# Designing a nanobody against a crAss001_48 related protein

The target is a crAss001_48 related protein from Tenacibaculum piscium.

Target sequence: MNELRTKLITEANELNEKIDKLATFMDTDAFYEIDPLQSMLLGIQLNSMLSYYKTLETRVELMDVR

Starting nanobody, numbered sequentially along the chain: QVQLQESGGGLVQPGGSLRLSCAASGRTSDIVRMSWFRQAPGKEREFVATAGRLPGSVFYADSVQGRFTVSRDNAKNTVYLQMNSLKPEDTAVYYCAILTYSADTGARTYWGQGTQVTVSS

This is the structural model for those sequences.
Amino acid sequence: MNELRTKLITEANELNEKIDKLATFMDTDAFYEIDPLQSMLLGIQLNSMLSYYKTLETRVELMDVR
Amino acid sequence: QVQLQESGGGLVQPGGSLRLSCAASGRTSDIVRMSWFRQAPGKEREFVATAGRLPGSVFYADSVQGRFTVSRDNAKNTVYLQMNSLKPEDTAVYYCAILTYSADTGARTYWGQGTQVTVSS
Repeated sequence: MNELRTKLITEANELNEKIDKLATFMDTDAFYEIDPLQSMLLGIQLNSMLSYYKTLETRVELMDVR
Repeated sequence: QVQLQESGGGLVQPGGSLRLSCAASGRTSDIVRMSWFRQAPGKEREFVATAGRLPGSVFYADSVQGRFTVSRDNAKNTVYLQMNSLKPEDTAVYYCAILTYSADTGARTYWGQGTQVTVSS
């Protein structure tokens, strides 16, 4: 259980760093200059990554339930 | 629907310290990360630091690494930014930013109104 919890936190934190970089790029002028289809797909990609992240976070929270 | 209340800015001498706070209220269960940004006059807004909910989920801009510490009180839905060894270059309006996510709403970012930090002799 502790090993699994640590693995999930590590994976979630790695994913969160990628989410931060993508969200930050999407808040720049450069983002609005790329191909419009790519910009739309990056939005979908961000939502997919957040859904995965929330799942990992919830799994950790369920292990911590008291 | 997330509301933000920032506080803690002010005037300080170089080398001094300040601690900023940002308290979130409303639908706080959707909060994924709480972040600090800053904007100096005539410059673009820049990332400063981020805190997520899980242990070790902190990230810093290179310009503040080692001087600033972000922390989060999940029970209070409050993020803090401890700013040490302040330099004139840190003078800016500091903004709290909250990223939320839910399957119903998708990703949303909420911005605070900002708090002024001035570092000068």

Every structure and binding effect described here is a computed prediction, not a measurement.

## 1. Position 33

The first variant replaces R with S at position 33, in the nanobody's CDR1, and is a poorer predicted binder. In the parent, which is the best design so far, R33 forms a salt bridge with the target's D20 and hydrogen bonds with its N16. The variant cannot be placed reliably on the target, so its contacts are unknown. Serine may be too short to engage either partner.

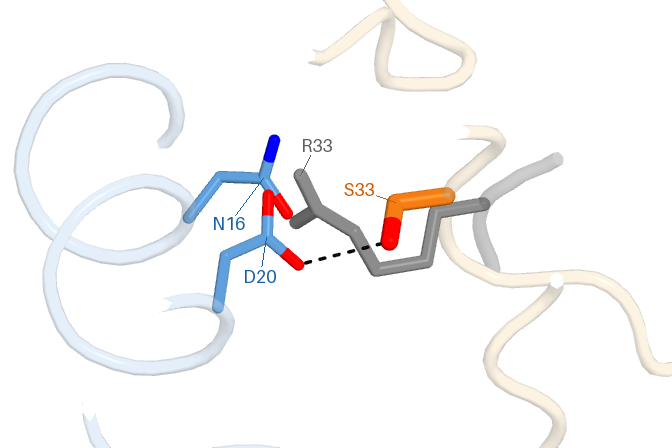
R to S at position 33 beside the target's N16 and D20, with the old side chain gray, the new one orange and target residues blue. Each close-up shows one of several predicted models, with close polar atoms joined by dashes; some don't hold up in repeat predictions, and the text doesn't count them.

## 2. Positions 32, 57 and 101

With V to I at position 32, S to T at 57 and Y to I at 101, predicted affinity falls. The parent's V32 (CDR1) rests against the target's L50 and Y53, while S57 (CDR2) hydrogen bonds to target N16. In CDR3, Y101 lies across target N47, L50, S51 and K54. The variant's placement is uncertain. Losing the broad tyrosine ring could matter, though the replacements cannot be judged separately.

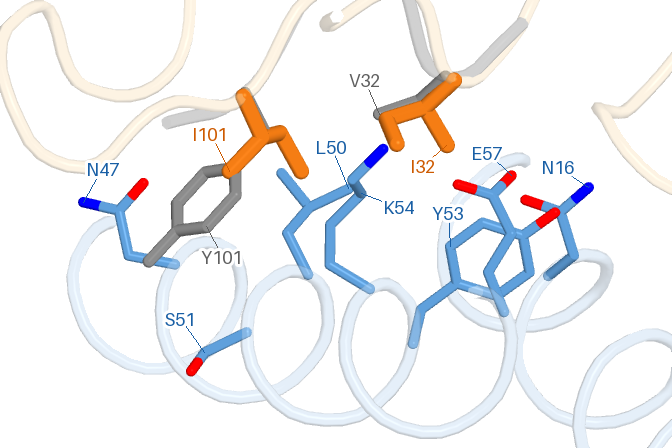
Y to I at 101 and V to I at 32, laid onto the parent's pose, with target residues including N47, L50, Y53 and K54.

## 3. Positions 55, 59 and 107

Combining P to Y at position 55, F to N at 59 and A to I at 107 is predicted to weaken binding. The parent's P55 and A107 use their backbones to hydrogen bond to target N13 and N47, respectively, and its F59 leans on target E17. No dependable model of the new complex emerges. Bulkier side chains might disturb those backbone bonds, or asparagine might offer too little nonpolar surface.

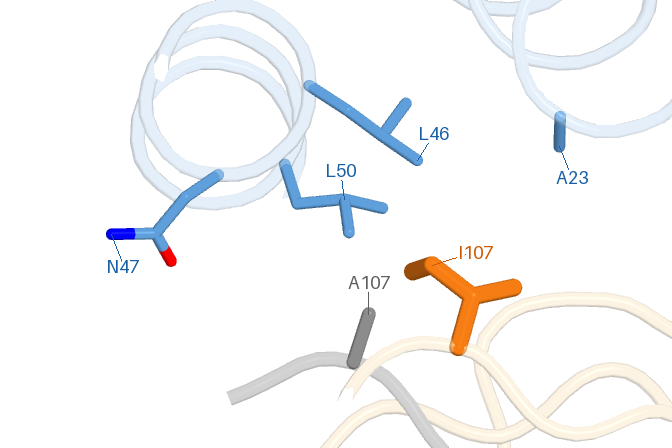
A to I at position 107, with the target's A23, L46, N47 and L50.

## 4. Position 54

L to I at position 54, in CDR2, gives weaker predicted binding. The parent's leucine sits against the target's E57 and V60, but the variant finds no convincing position. Isoleucine is the same size and branches closer to the backbone, which suggests that shape or reach matters here beyond hydrophobicity.

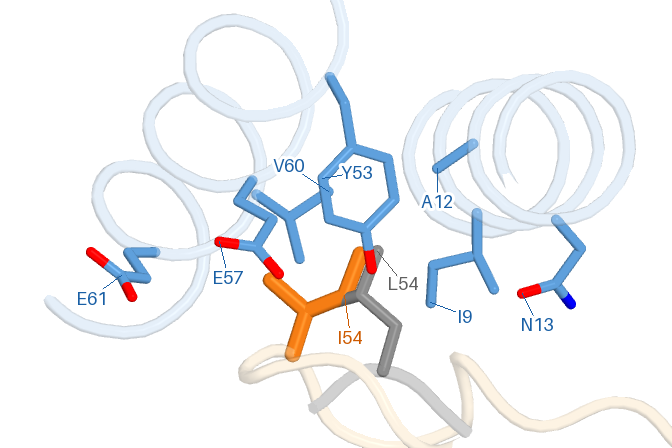
L to I at position 54, among target residues including I9, Y53, E57 and V60.

## 5. Positions 31, 101 and 106

This variant carries I to V at position 31, Y to E at 101 and G to D at 106. Its predicted affinity falls. In the parent, I31 has no consistent partner and G106 only grazes the target's N47. The new arrangement is unresolved, but glutamate at 101 would trade a ring for a charge beside the target's hydrophobic L50, one plausible cost.

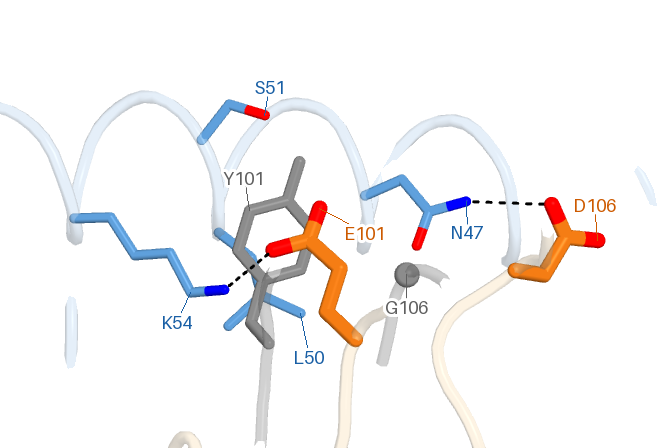
Y to E at 101 and G to D at 106, near the target's N47, L50, S51 and K54.

## 6. Positions 33, 53 and 55

R to S at position 33, R to V at 53 and P to S at 55 together make a poorer predicted binder. The parent's R53, in CDR2, forms salt bridges with the target's E57 and E61, despite the like charge of target K54 nearby. Valine cannot make such bridges. However, the variant has no trustworthy placement, and serine at 33 is already unfavorable alone, so the other replacements' effects are unclear.

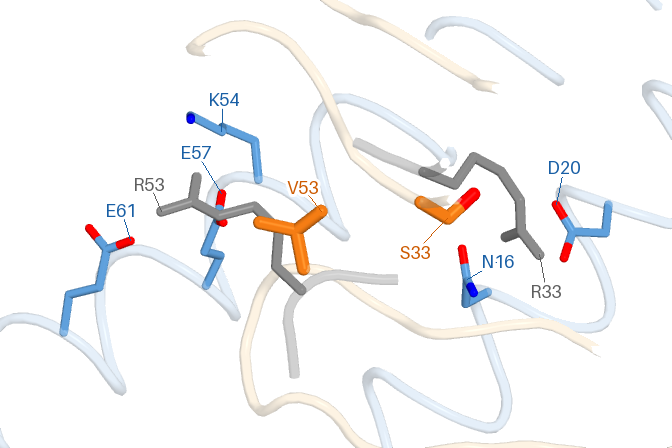
R to S at 33 and R to V at 53, with the target's N16, D20, K54, E57 and E61.

## 7. Positions 53, 56 and 59

Predicted binding is weaker with R to L at position 53, G to R at 56 and F to G at 59, all in CDR2. The parent's G56 only brushes the target's N13. Leucine removes the charge facing target E57 and E61, and glycine removes the side chain that meets target E17. Either loss could contribute, as could the new arginine's bulk, but the complex is too uncertain to say.

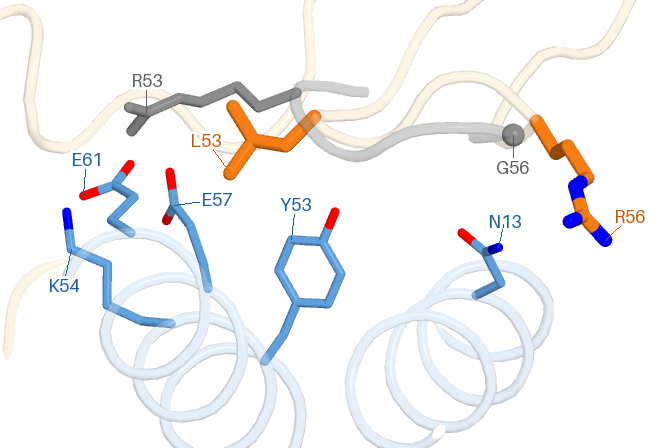
R to L at 53 and G to R at 56, with the target's N13, Y53, K54, E57 and E61.

## 8. Positions 33 and 101

Replacing R with P at position 33 and Y with R at 101 is predicted to weaken binding. Proline has no donor for the hydrogen bonds that the parent's R33 makes to target N16. Arginine at 101 would bring a positive charge toward target K54. Both explanations are tentative, since the variant settles into no clear binding arrangement.

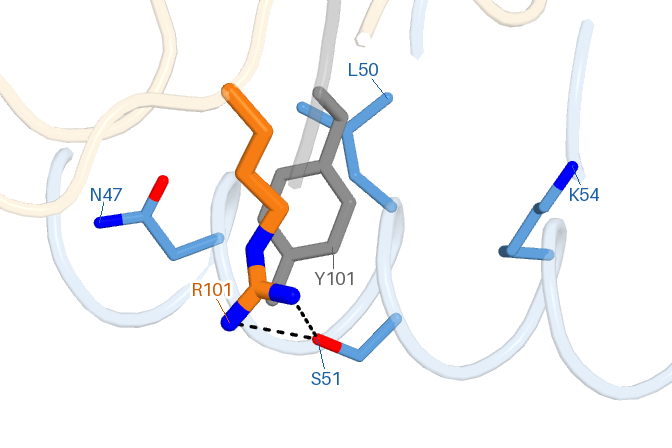
Y to R at position 101, facing the target's N47, L50, S51 and K54.

## 9. Positions 57 and 59

With S to G at position 57 and F to I at 59, predicted affinity rises. The nanobody's G57 gives up serine's hydrogen bond to target N16 and only skims N13 and N16. Its I59 keeps the contact with target E17 and adds D20. Elsewhere, the target's K54 loses touch with the nanobody's Y101 and meets V32 instead.

A compact, branched side chain may fit this helix better than a ring, or glycine may let CDR2 relax. Both replacements carry forward in the new parent.

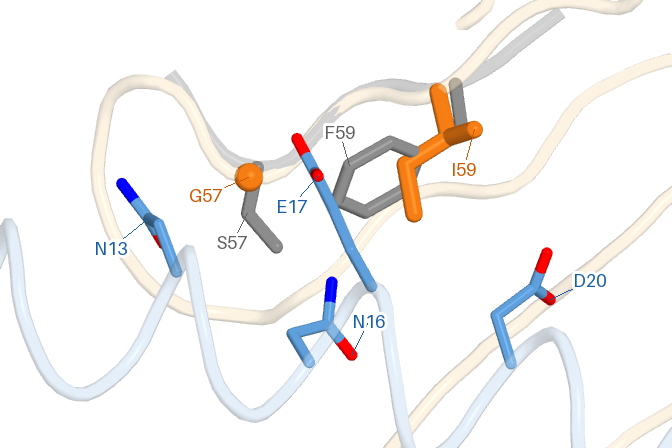
F to I at 59 and S to G at 57, along the target's N13, N16, E17 and D20.

## 10. Positions 31, 99 and 101

I to L at position 31, L to Y at 99 and Y to F at 101 yield a far poorer predicted binder. The parent's I31 is at the fringe, near target K54, while L99 and Y101 of CDR3 both touch target L50. The variant cannot be positioned with confidence. A larger residue at 99 could crowd this shared patch, although the loss of the hydroxyl at 101 or the change at 31 may also count.

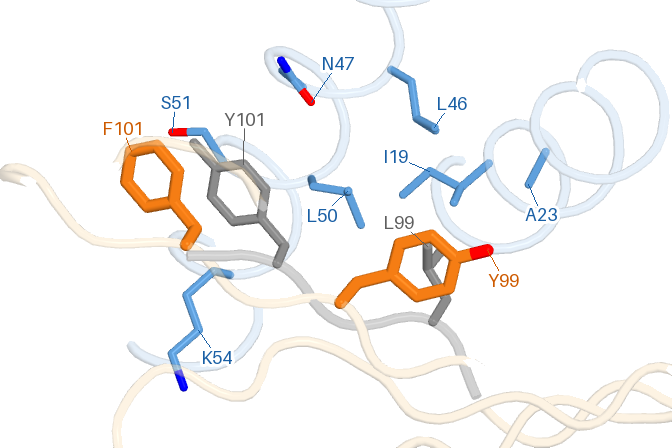
Y to F at 101 and L to Y at 99, with target residues including L46, N47, L50 and S51.

## 11. Positions 54, 55 and 107

The combination of L to W at position 54, P to S at 55 and A to Q at 107 is predicted to strengthen binding. The nanobody's W54 retains leucine's contacts with target E57 and V60 and extends to I9, A12 and Y53. Its S55 has no steady partner, and proline's backbone hydrogen bond to target N13 is gone. Q107 meets target L50, where alanine touched L46 and bonded through its backbone to N47.

Elsewhere, the nanobody's E44, R45 and T50 gain contacts with target D29, D27 and D20, respectively, while its G56 loses a bond to target N13 and Y101 leaves N47. Tryptophan's coverage of a largely hydrophobic patch is an appealing explanation, but it is not tested alone. All three replacements pass into the new parent.

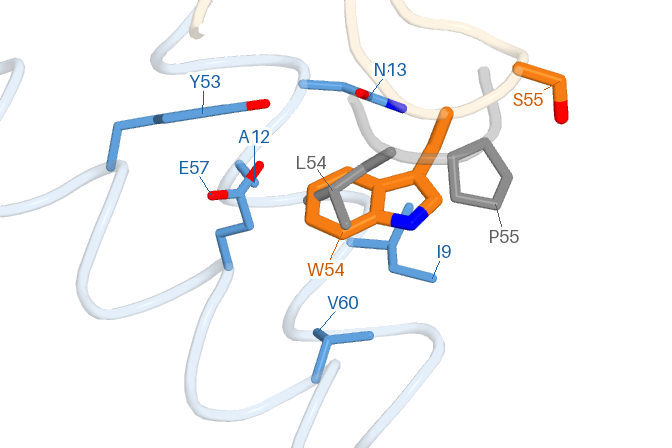
L to W at 54 and P to S at 55, with the target's I9, A12, N13, Y53, E57 and V60.

## 12. Position 33

R to N at position 33 makes predicted binding much stronger. In this parent, R33 still forms its salt bridge with target D20 but no longer bonds to N16. Asparagine abandons the bridge and hydrogen bonds to target N16. The framework's F47 shifts from target D20 to T24, while the nanobody's V32 and R53 lose close contact with target K54 and E61, respectively.

The salt bridge thus appears dispensable. An amide may reach target N16 where serine could not, without arginine's bulk, although serine was tried on a different parent. N33 carries forward.

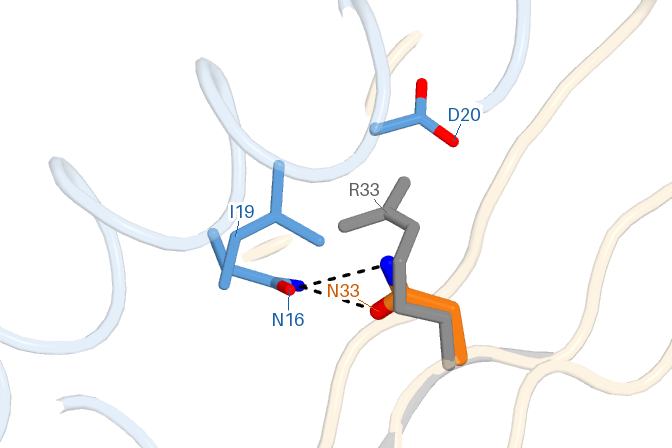
R to N at position 33, next to the target's N16, I19 and D20.

## 13. Position 35

Predicted affinity falls sharply with S to Y at position 35, at the end of CDR1. Serine hardly reaches the target's D20, whereas tyrosine presses against it and adds a hydrogen bond. Yet the nanobody's F37 loses target T24, and its E44 and Q107 lose hydrogen bonds to the target backbone at D29 and G43. The ring may act as a wedge, gaining a local bond while loosening the wider interface.

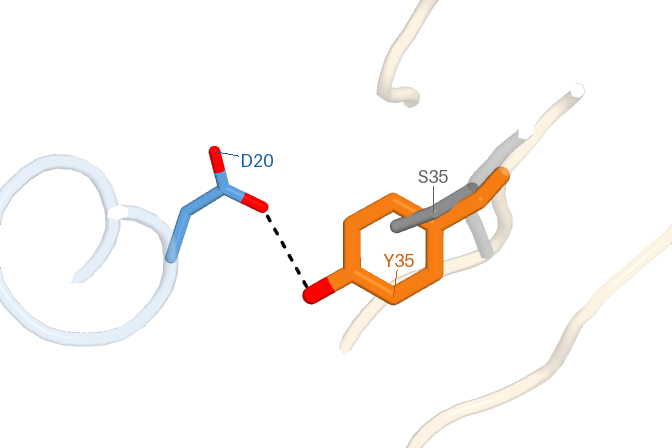
S to Y at position 35, opposite the target's D20.

## 14. Positions 31, 57 and 59

A variant with I to S at position 31, G to E at 57 and I to V at 59 is a poorer predicted binder. Position 31 stays marginal. The nanobody's E57 spreads over target N13, N16 and Y53, hydrogen bonding to Y53, but its W54 loses that same tyrosine. The shorter V59 scarcely reaches target E17 and D20, and the nanobody's S29 loses a backbone bond to target K54. These losses may outweigh glutamate's gains.

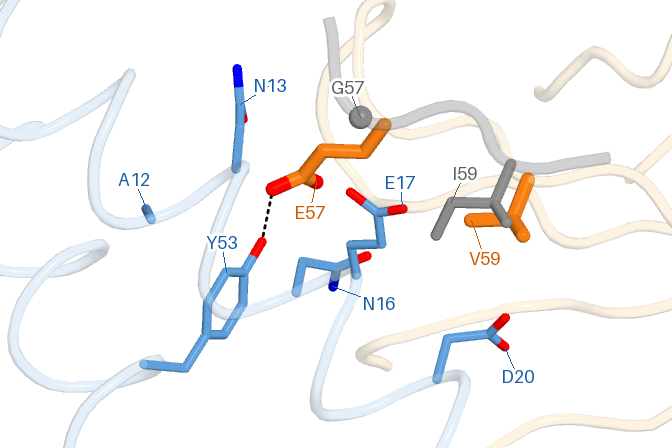
G to E at 57 and I to V at 59, with target residues including N13, N16, E17, D20 and Y53.

## 15. Position 52

G to Y at position 52, in CDR2, is predicted to weaken binding. Glycine makes only a glancing contact with target N16, while tyrosine covers N16, E17 and D20. The nanobody's R53 regains close contact with target E61, but I59 loses both E17 and D20. The ring seems to displace a neighbor that already serves this surface well.

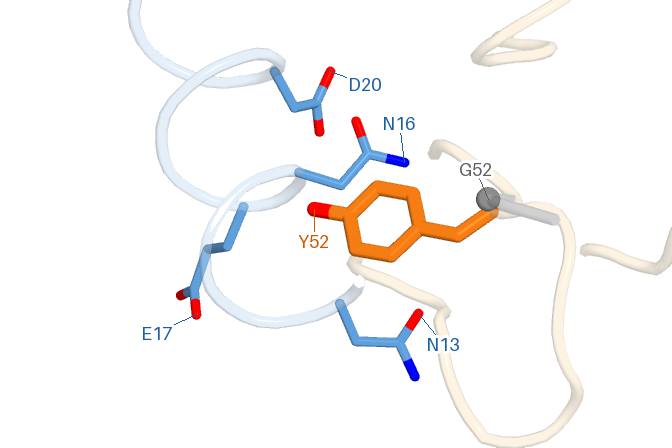
G to Y at position 52, with the target's N13, N16, E17 and D20.

## 16. Position 50

With T to F at position 50, also in CDR2, predicted binding is far weaker. Threonine touches the target's D20 and hydrogen bonds to it. Phenylalanine covers target N16, E17 and D20 but cannot supply that bond. Although the nanobody's R53 and S55 gain contacts, its F47, I59 and Q107 lose theirs with target T24, D20 and G43, respectively. Covering a carboxylate while removing its hydrogen bond partner is probably costly, and crowding may add to the cost.

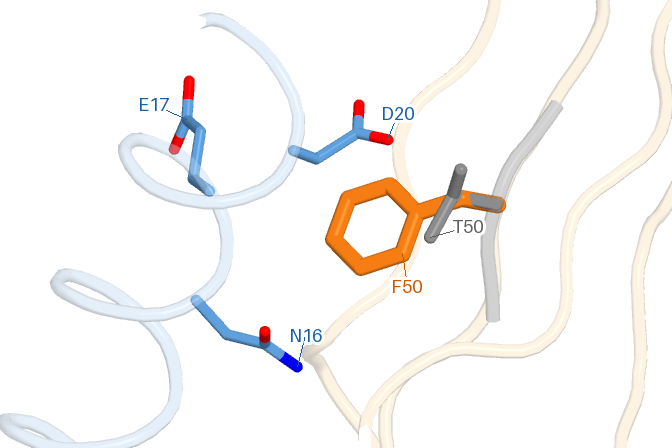
T to F at position 50, against the target's N16, E17 and D20.

## 17. Position 30

D to T at position 30, in CDR1, leaves predicted affinity about the same. Both side chains sit at the edge of the interface, just within reach of the target's K54, so the negative charge seems to contribute little. The parent is kept.

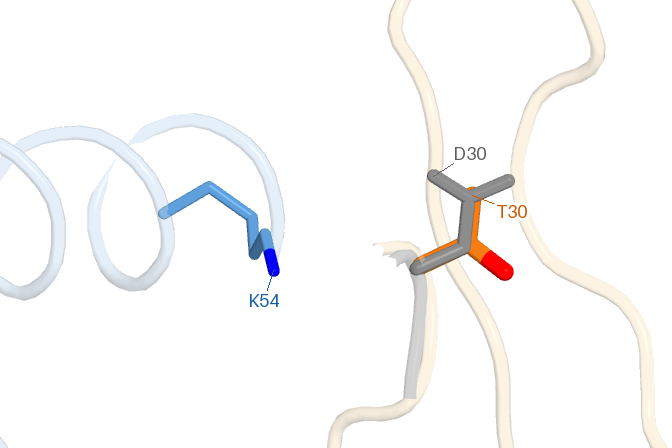
D to T at position 30, near the target's K54.

## The best design and what the target wants

Variant 12 is the best design, a far better predicted binder than the start, with a confidently modelled interface. It carries N33, W54, S55, G57, I59 and Q107.

Final sequence: QVQLQESGGGLVQPGGSLRLSCAASGRTSDIVNMSWFRQAPGKEREFVATAGRWSGGVIYADSVQGRFTVSRDNAKNTVYLQMNSLKPEDTAVYYCAILTYSADTGQRTYWGQGTQVTVSS

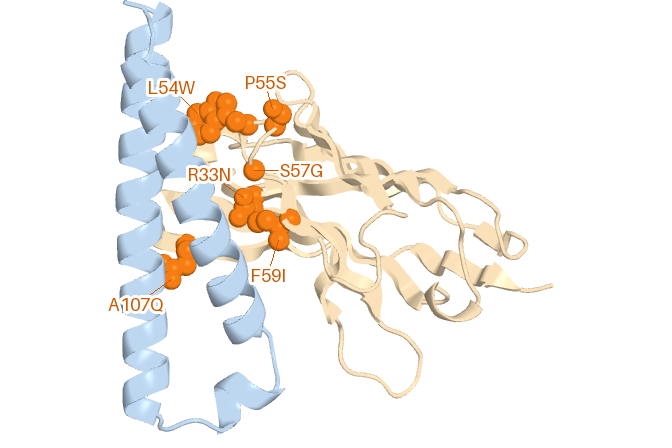
The final complex, with the target pale blue, the nanobody pale orange and side chains that differ from the start as orange spheres.

Along the target's N16, E17 and D20, the predictions favor modestly sized nanobody side chains: an amide at 33 to bond with N16, a hydroxyl at 50 to bond with D20, and isoleucine at 59. Positions 35 and 52 do best small. Aromatic replacements at 35, 50 and 52 each lower predicted affinity despite adding local contacts.

A large ring appears welcome at nanobody position 54, where tryptophan spans the target's I9, A12, Y53, E57 and V60. Beside it, the nanobody's R53 pairs with target E57 and E61. Target L50 is covered by the nanobody's V32, Y101 and Q107, with Q107 also bonding to target N47 and the backbone of G43. Every variant replacing R53 or Y101 fares worse, though always alongside other replacements, so keeping them is the cautious choice.

The framework also takes part, with F37 and F47 against target T24, and R45 and W111 at target D27. Overall, the predictions favor preserving this broad contact, placing bulk on the hydrophobic patch around target I9 and V60, and avoiding rings that crowd target D20.